# Fitting a helical minibinder to ribosomal protein uL6

How can a small protein cover exposed aromatic and aliphatic side chains while satisfying the charges, amides and backbone groups among them? That was the problem posed by this site on large ribosomal subunit protein uL6 from Legionella pneumophila. All structures and binding outcomes here were computed, not measured.

Target sequence: MSRVAKAPVIHSANVEVTFVDGVITVKGPKGILTQKINKLVNIQHSKESNKLEFSPASNDPMGWAQAGTARALVRNMVQGVTEGYTVTLELVGVGYRAQSKDKSISLSLGYSHSIEYDLPKGVTVETPNNTTILLKGVDKQVLGQIASEIRAFRPPEPYKGKGVKYAGEQIVRKEAKKK

Starting binder, 73 residues: GFRRVFKLMRKLRNLAIEDPLGNRREFHRKMRELRRMMRESGLPPDMLEVARRFRRFVERFFRRRLRRALALQ

Structure prediction before any mutation:
């Protein structure tokens, strides 16, 4: 039995995996994701046990590091198409508010104009109240990028913490210095 | 002017999501258009700063996705 970089990635029976010409496709109830895998990585799919095992494809010294990276990517893909990902943003500040629409979100962040932000395909938005934004999707990298873009419109400032933050994010605050 | 600037930034982000390698030339062309549009926009200073921050994040996102696509060739 070959040594794997870490424990195998286990997927549910309703997830279909194909790996052809260095490209892995993971299809599940929430959607489909496709990813090119580093040539230094070998993937073994045990359909009987629904396991994906990762190992070096060659004697290259970076093979185990690349196998670990590929495992992390594929595990995220499996989770994304099975359960999906959610990122929650919170608006902090008087008058800051968000309103979701079909394919966009409107943000009032204390600027002279509101900001209309369109979402890519595969990402949905909800505003359970006007200071909370829920972003949902199957692609963890895309979802993280969208969340960081919305946060960047007004990042939390260091004195009062006003701005857009990730839920649970601890803002490092600065005190005025006597200088 | 403001809606047009943000509409163009949305198109740039979508190019990066859909196919960064295949859309590389189009991305750079639209980025030049965006910089010109921002310069000519007449946006209030606060909105222009928001637009500049968003542009930088989209540029970084595109570079990261393109780098990954090239590494997998």
């Amino acid at each position: 039995m070959s040594r794997v970089a870490k424990a195998p990635v286990i997927h549910s029976a309703n997830v279909e995996v194909t790996f052809v010409d260095g490209v892995i496709t993971v299809k599940g109830p929430k959607g489909i994701l496709t990813q090119k895998i580093n040539k230094l990585v070998n993937i073994q799919h045990s359909k009987e046990s629904n396991k994906l095992e990762f190992s070096p494809a060659s004697n290259d010294p970076m093979g185990w590091a690349q196998a670990g990276t590929a495992r992390a990517l594929v595990r995220n893909m499996v989770q994304g198409v099975t359960e999906g990902y959610t990122v929650t943003l919170e608006l902090v500040g008087v008058g800051y508010r968000a309103q979701s629409k079909d394919k966009s979100i409107s943000l009032s962040l204390g600027y002279s104009h509101s900001i209309e932000y369109d979402l890519p395909k595969g990402v949905t938005v909800e505003t359970p109240n006007n200071t909370t934004i829920l972003l949902k999707g199957v692609d963890k990298q895309v979802l993280g990028q969208i969340a960081s873009e919305i946060r960047a419109f007004r990042p939390p400032e260091p004195y009062k913490g006003k701005g857009v933050k990730y839920a649970g994010e601890q803002i490092v605050r600065k005190e005025a210095k006597k200088k | 002017g403001f809606r047009r600037v943000f509409k163009l930034m949305r198109k740039l982000r979508n190019l990066a999501i859909e196919d960064p390698l295949g859309n590389r030339r189009e991305f750079h062309r639209k980025m030049r258009e965006l910089r010109r549009m921002m310069r000519e926009s007449g946006l209030p200073p606060d909105m222009l700063e928001v637009a500049r921050r968003f542009r930088r994040f989209v540029e970084r996102f595109f570079r990261r996705r393109l780098r990954r696509a090239l590494a997998l060739q």

Each step modified the best design so far, called the reference.

## 1. F57→H

F57, in binder helix 3, rested on target A152 and hydrogen-bonded through its backbone to Q145. The call for F57→H was that predicted binding went up. Histidine kept both contacts and added target S148, perhaps because a smaller, polar ring suited that partly polar surface. This variant became the reference.

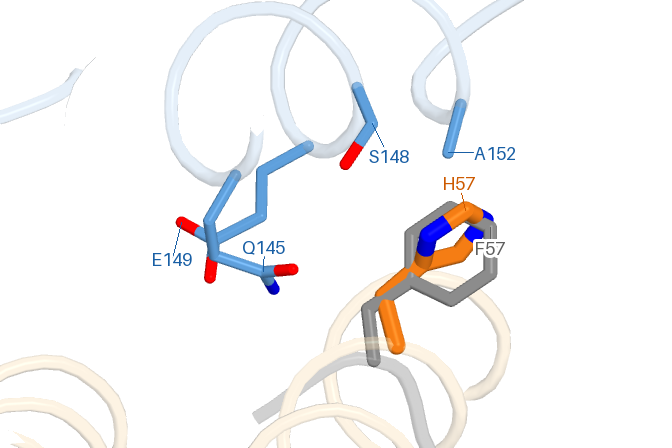
F57→H near target Q145, S148, E149 and A152, with the old side chain gray, the new one orange and target residues blue. These views use one predicted model apiece and draw its polar contacts as dashes; the discussion ignores those that don't recur across predictions.

## 2. L72→N

L72, near the end of binder helix 3, only grazed target Q35 and K36. As I read the prediction, L72→N was a non-event for binding. Asparagine lay against target N38 and hydrogen-bonded to the backbone of K36 and N38, possibly just replacing bonds to water. Leucine stayed.

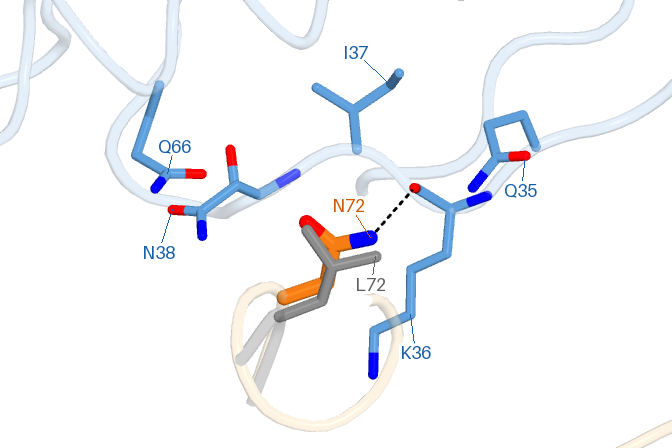
L72→N near target Q35, K36, I37 and N38.

## 3. V50→Y

V50, in binder helix 3, nestled against target Y111 and F153. Compared with the reference, V50→Y was predicted to be a far weaker binder. Tyrosine met the same rings, but binder F2 lost its contact with target I115. The extra bulk may have shifted how the binder sat, and valine was retained.

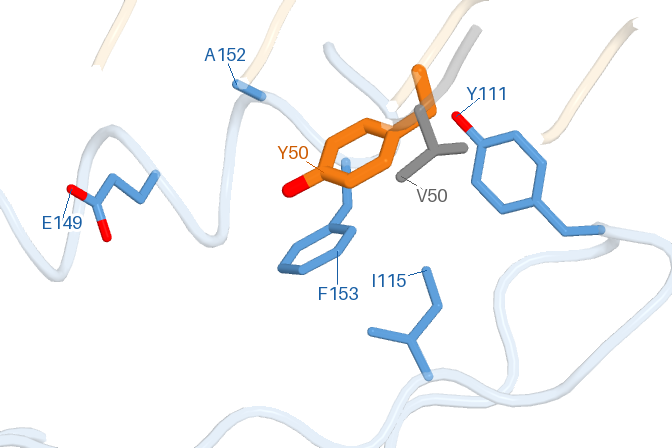
V50→Y near target Y111, I115 and F153.

## 4. D46→S

D46, early in binder helix 3, leaned on target Y111 and hydrogen-bonded to both the side chain and backbone of S112. For D46→S, the computed verdict was that binding went down. Serine made no lasting contact, probably lacking the reach and paired oxygens with which aspartate held this loop. The substitution was dropped.

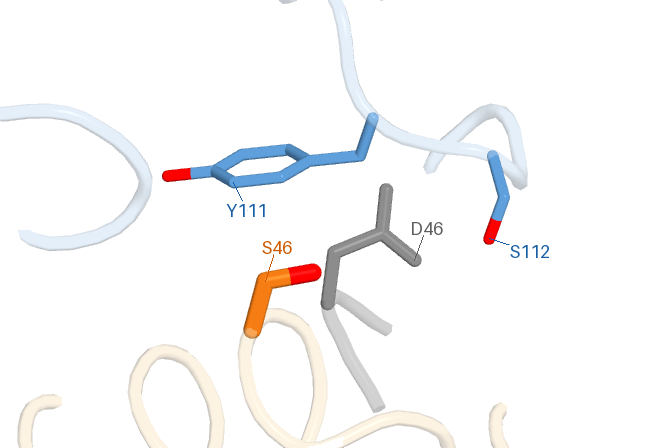
D46→S beside target Y111 and S112.

## 5. L72→W

Binder L72, which skimmed target Q35 and K36, was next replaced by tryptophan. To my eye, L72→W made little difference to modelled binding. The indole spread across target I37, N38, T69, A70 and L73, so broader contact at this edge apparently brought no net benefit. The reference stood.

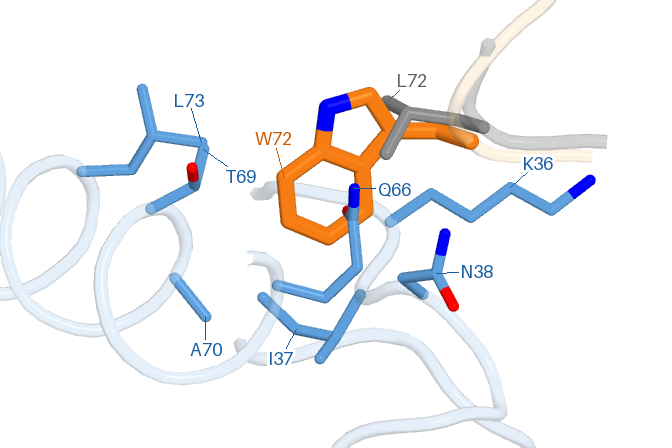
L72→W near target I37, N38, T69, A70 and L73.

## 6. R10→H and I17→F

In binder helix 1, R10 formed a salt bridge with target D118, and I17 touched target V142. The variant carrying R10→H and I17→F was predicted to bind about as well as the reference.

Histidine still touched D118 without the salt bridge, phenylalanine reached target Q145 as well as V142, and binder V50 picked up target I115. The substitutions could have been individually neutral or could have cancelled out. Neither was kept.

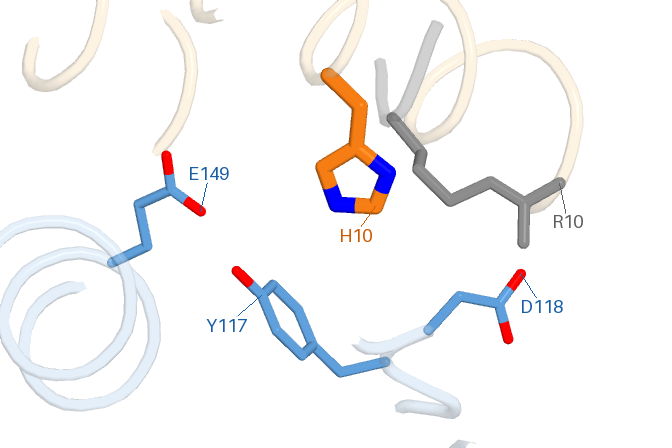
R10→H near target Y117, D118 and E149.

## 7. M47→L

M47, in binder helix 3, lay against target Y111 and H113. The call on M47→L was a fall in predicted binding. Leucine kept those neighbours and added I115, but elsewhere binder R13 traded target I146 for Q145, binder I17 lost V142, and binder H57 lost A152. A branched side chain may have fitted locally at the expense of the wider interface. Methionine stayed.

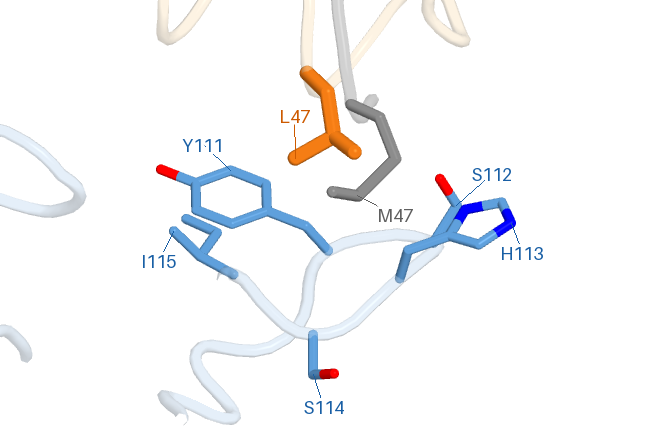
M47→L near target Y111, H113 and I115.

## 8. R68→Q

R68, late in binder helix 3, made only glancing contact with target T69 and L73. I read R68→Q as neutral for predicted binding. Glutamine hydrogen-bonded to target Q141, a bond that may have barely repaid the cost of shedding water. The reference was unchanged.

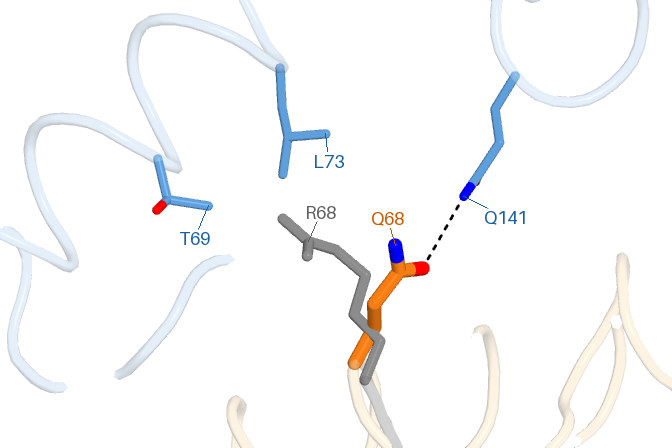
R68→Q near target T69, L73 and Q141.

## 9. A71→S

A71, near the tip of binder helix 3, just brushed target N38. With A71→S, the design was expected to be about as effective a binder as the reference. A hydrogen bond to N38 appeared, but it came from the binder's backbone, suggesting that the new hydroxyl added little. Alanine remained.

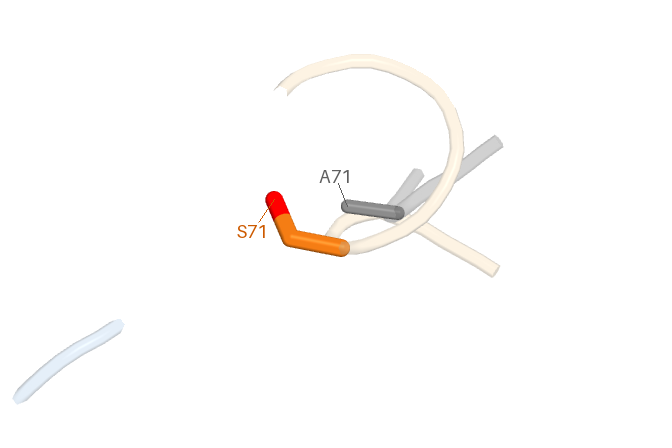
A71→S, with no target residue near enough to show.

## 10. D46→G and F61→M

In binder helix 3, D46 held the target loop at Y111 and S112, while F61 rested on target Q145. For D46→G with F61→M, computed binding went sharply down.

Glycine scarcely reached Y111 and lost the hydrogen bonds to S112. Methionine still met Q145, and binder R53 gained packing against target A152. Step 4 made the missing aspartate a likely cause, although F61→M may have contributed. Both were discarded.

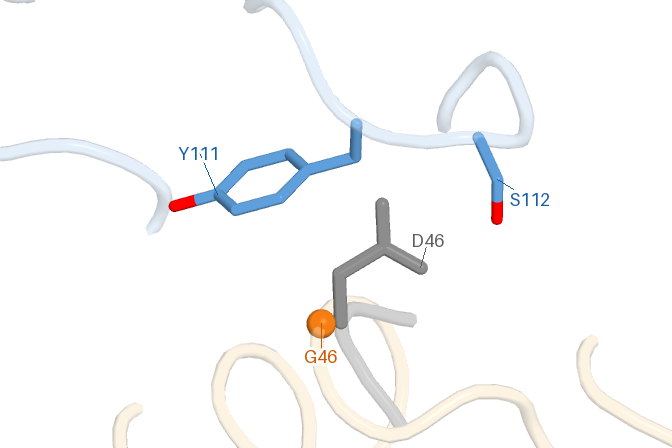
D46→G beside target Y111 and S112.

## 11. M47→N

Binder M47, which covered target Y111 and H113, was exchanged for a short amide. As I saw it, M47→N was a loss for predicted binding. Asparagine hardly reached either ring, and neighbouring binder D46 lost its hold on target Y111 and S112.

New contacts from binder F2, R13 and F61 to target H113, P120 and V142, respectively, did not compensate. Together with step 7, this suggested that the loop suited a long, flexible, nonpolar side chain. Methionine was kept.

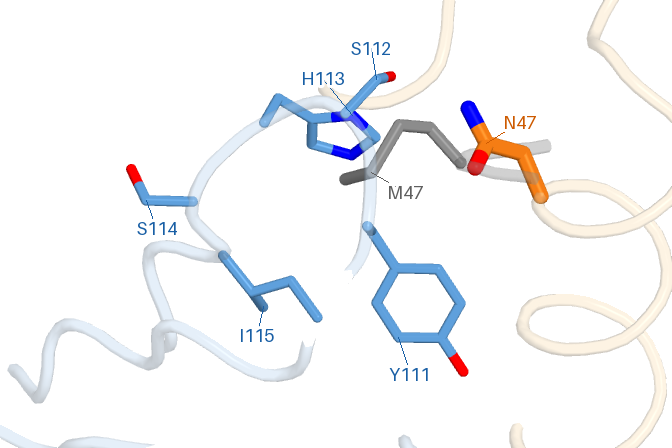
M47→N near target Y111, S112 and H113.

## 12. I17→V and V50→K

Binder I17 touched target V142, and binder V50 sat against target Y111 and F153. The variant with I17→V and V50→K was predicted to bind far more weakly than the reference. It could not be placed reliably on the target, so its contacts were unknown. A long, charged lysine in valine's snug position was a plausible cause, but neither substitution was tested alone. Neither was carried forward.

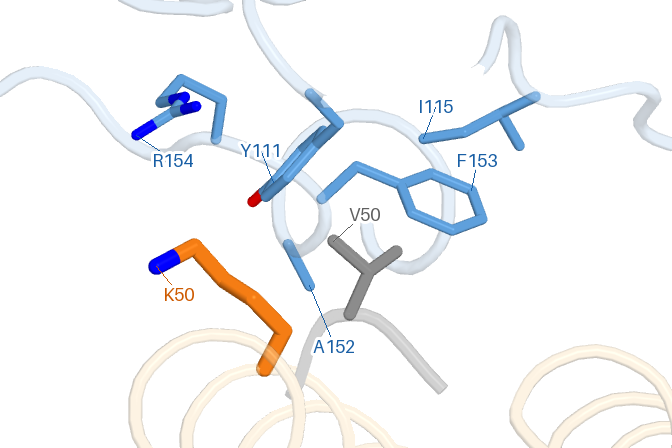
V50→K near target Y111, I115 and F153.

## 13. M9→L and S41→A

Neither M9 in binder helix 1 nor S41 in helix 2 consistently touched the target. The verdict on M9→L with S41→A was a rise in predicted binding. The new residues also lacked stable target contacts, so the contacts did not explain the result. Better internal packing or helix stability was possible, with neither substitution separately creditable. The pair entered the reference.

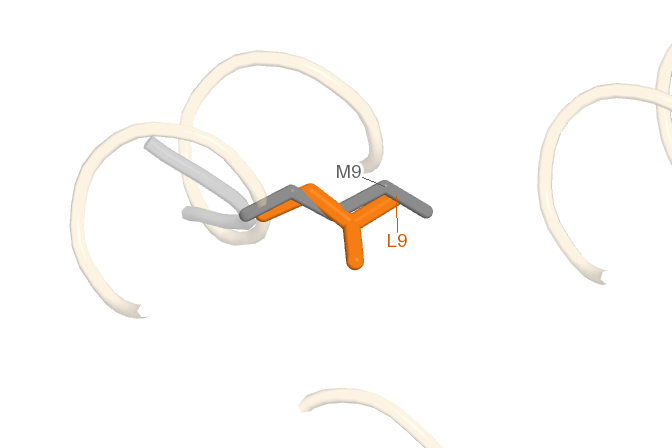
M9→L, with no target residue within drawing range.

## 14. H57→F and F61→Y

Binder H57 touched target S148 and A152 and made a backbone hydrogen bond to Q145, on which binder F61 also rested. In my reading, H57→F with F61→Y was a large loss for modelled binding.

Phenylalanine contacted target S148, E149 and A152 without that hydrogen bond, while tyrosine stayed on Q145. Reversing step 1 probably cost something, but the original F57 had made the bond, so tyrosine or the changed background may also have mattered. The reference stood.

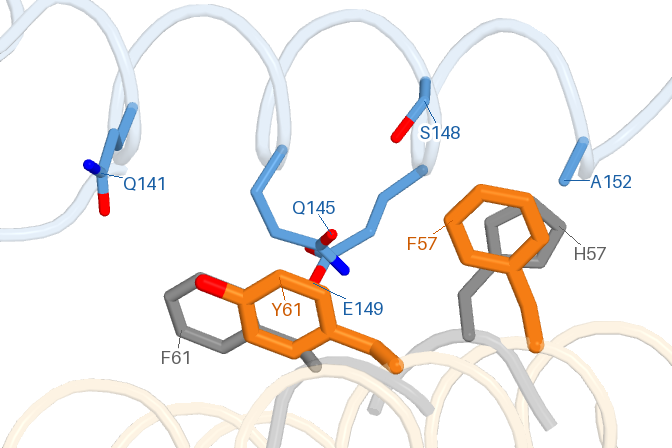
H57→F and F61→Y near target Q141, Q145, S148, E149 and A152.

## 15. R10→S

Binder R10 lay against target D118 and formed a salt bridge with it. Relative to the reference, R10→S was predicted to be a far stronger binder. Serine only brushed D118, binder K7 took over the salt bridge, and binder R53 lost contact with target P155.

A small residue may have made room for a better-placed charge pair. That would fit step 6, where the bulkier histidine brought no replacement bridge. This variant became the reference.

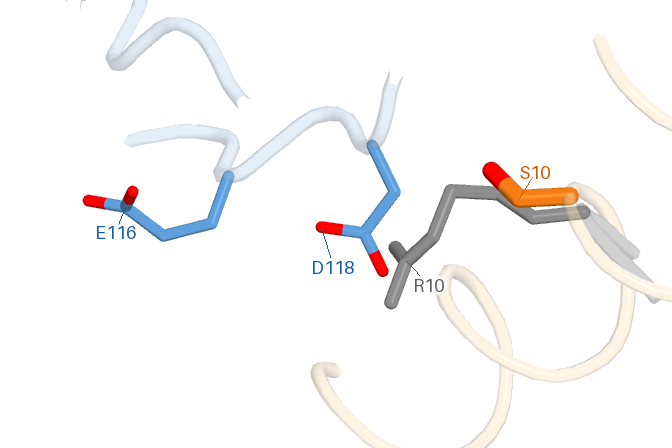
R10→S near target E116 and D118.

## 16. R68→N

In this reference, binder R68 hydrogen-bonded to target Q141. The call for R68→N was that predicted binding stayed flat. Asparagine had no persistent target contact, suggesting, as in step 8, that this bond was worth little. Arginine remained.

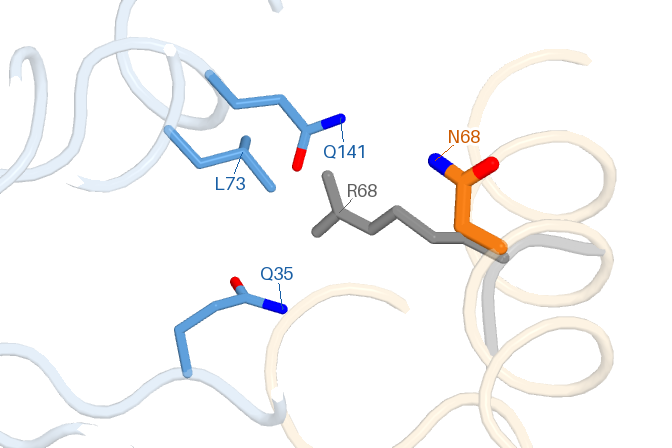
R68→N near target Q35, L73 and Q141.

## What this target wants

The best design came from step 15. It carried M9→L, R10→S, S41→A and F57→H, had a confidently modelled interface, and was predicted to bind far better than the start.

Final sequence: GFRRVFKLLSKLRNLAIEDPLGNRREFHRKMRELRRMMREAGLPPDMLEVARRFRRHVERFFRRRLRRALALQ

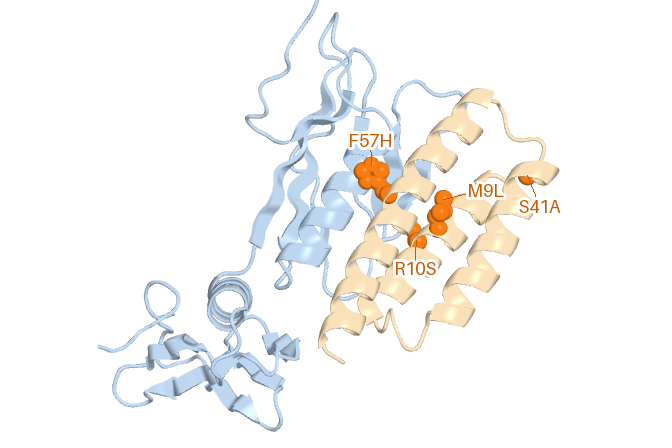
The final complex, with the target pale blue, the binder pale orange and side chains that differ from the start as orange spheres.

The predictions favored a close fit between binder helix 3 and the target surface around Y111. That meant aspartate at binder position 46 to hydrogen-bond with target S112, flexible methionine at 47 against target Y111 and H113, and compact valine at 50 against target Y111 and F153. Farther along, they preferred histidine at 57 beside target S148 and A152. They also favored serine at binder position 10, with K7 pairing with target D118, and the combination of binder L9 and A41 outside the interface.

Binder F2, F6 and F54 supplied further aromatic packing, while R13 and R53 supplied polar bonds, though none was tested by substitution. Extra contacts from binder positions 68, 71 and 72 brought no predicted gain. The changes to avoid, on these predictions, were removing the carboxylate at 46, putting leucine or a short polar residue at 47, and adding bulk, or possibly charge, at 50.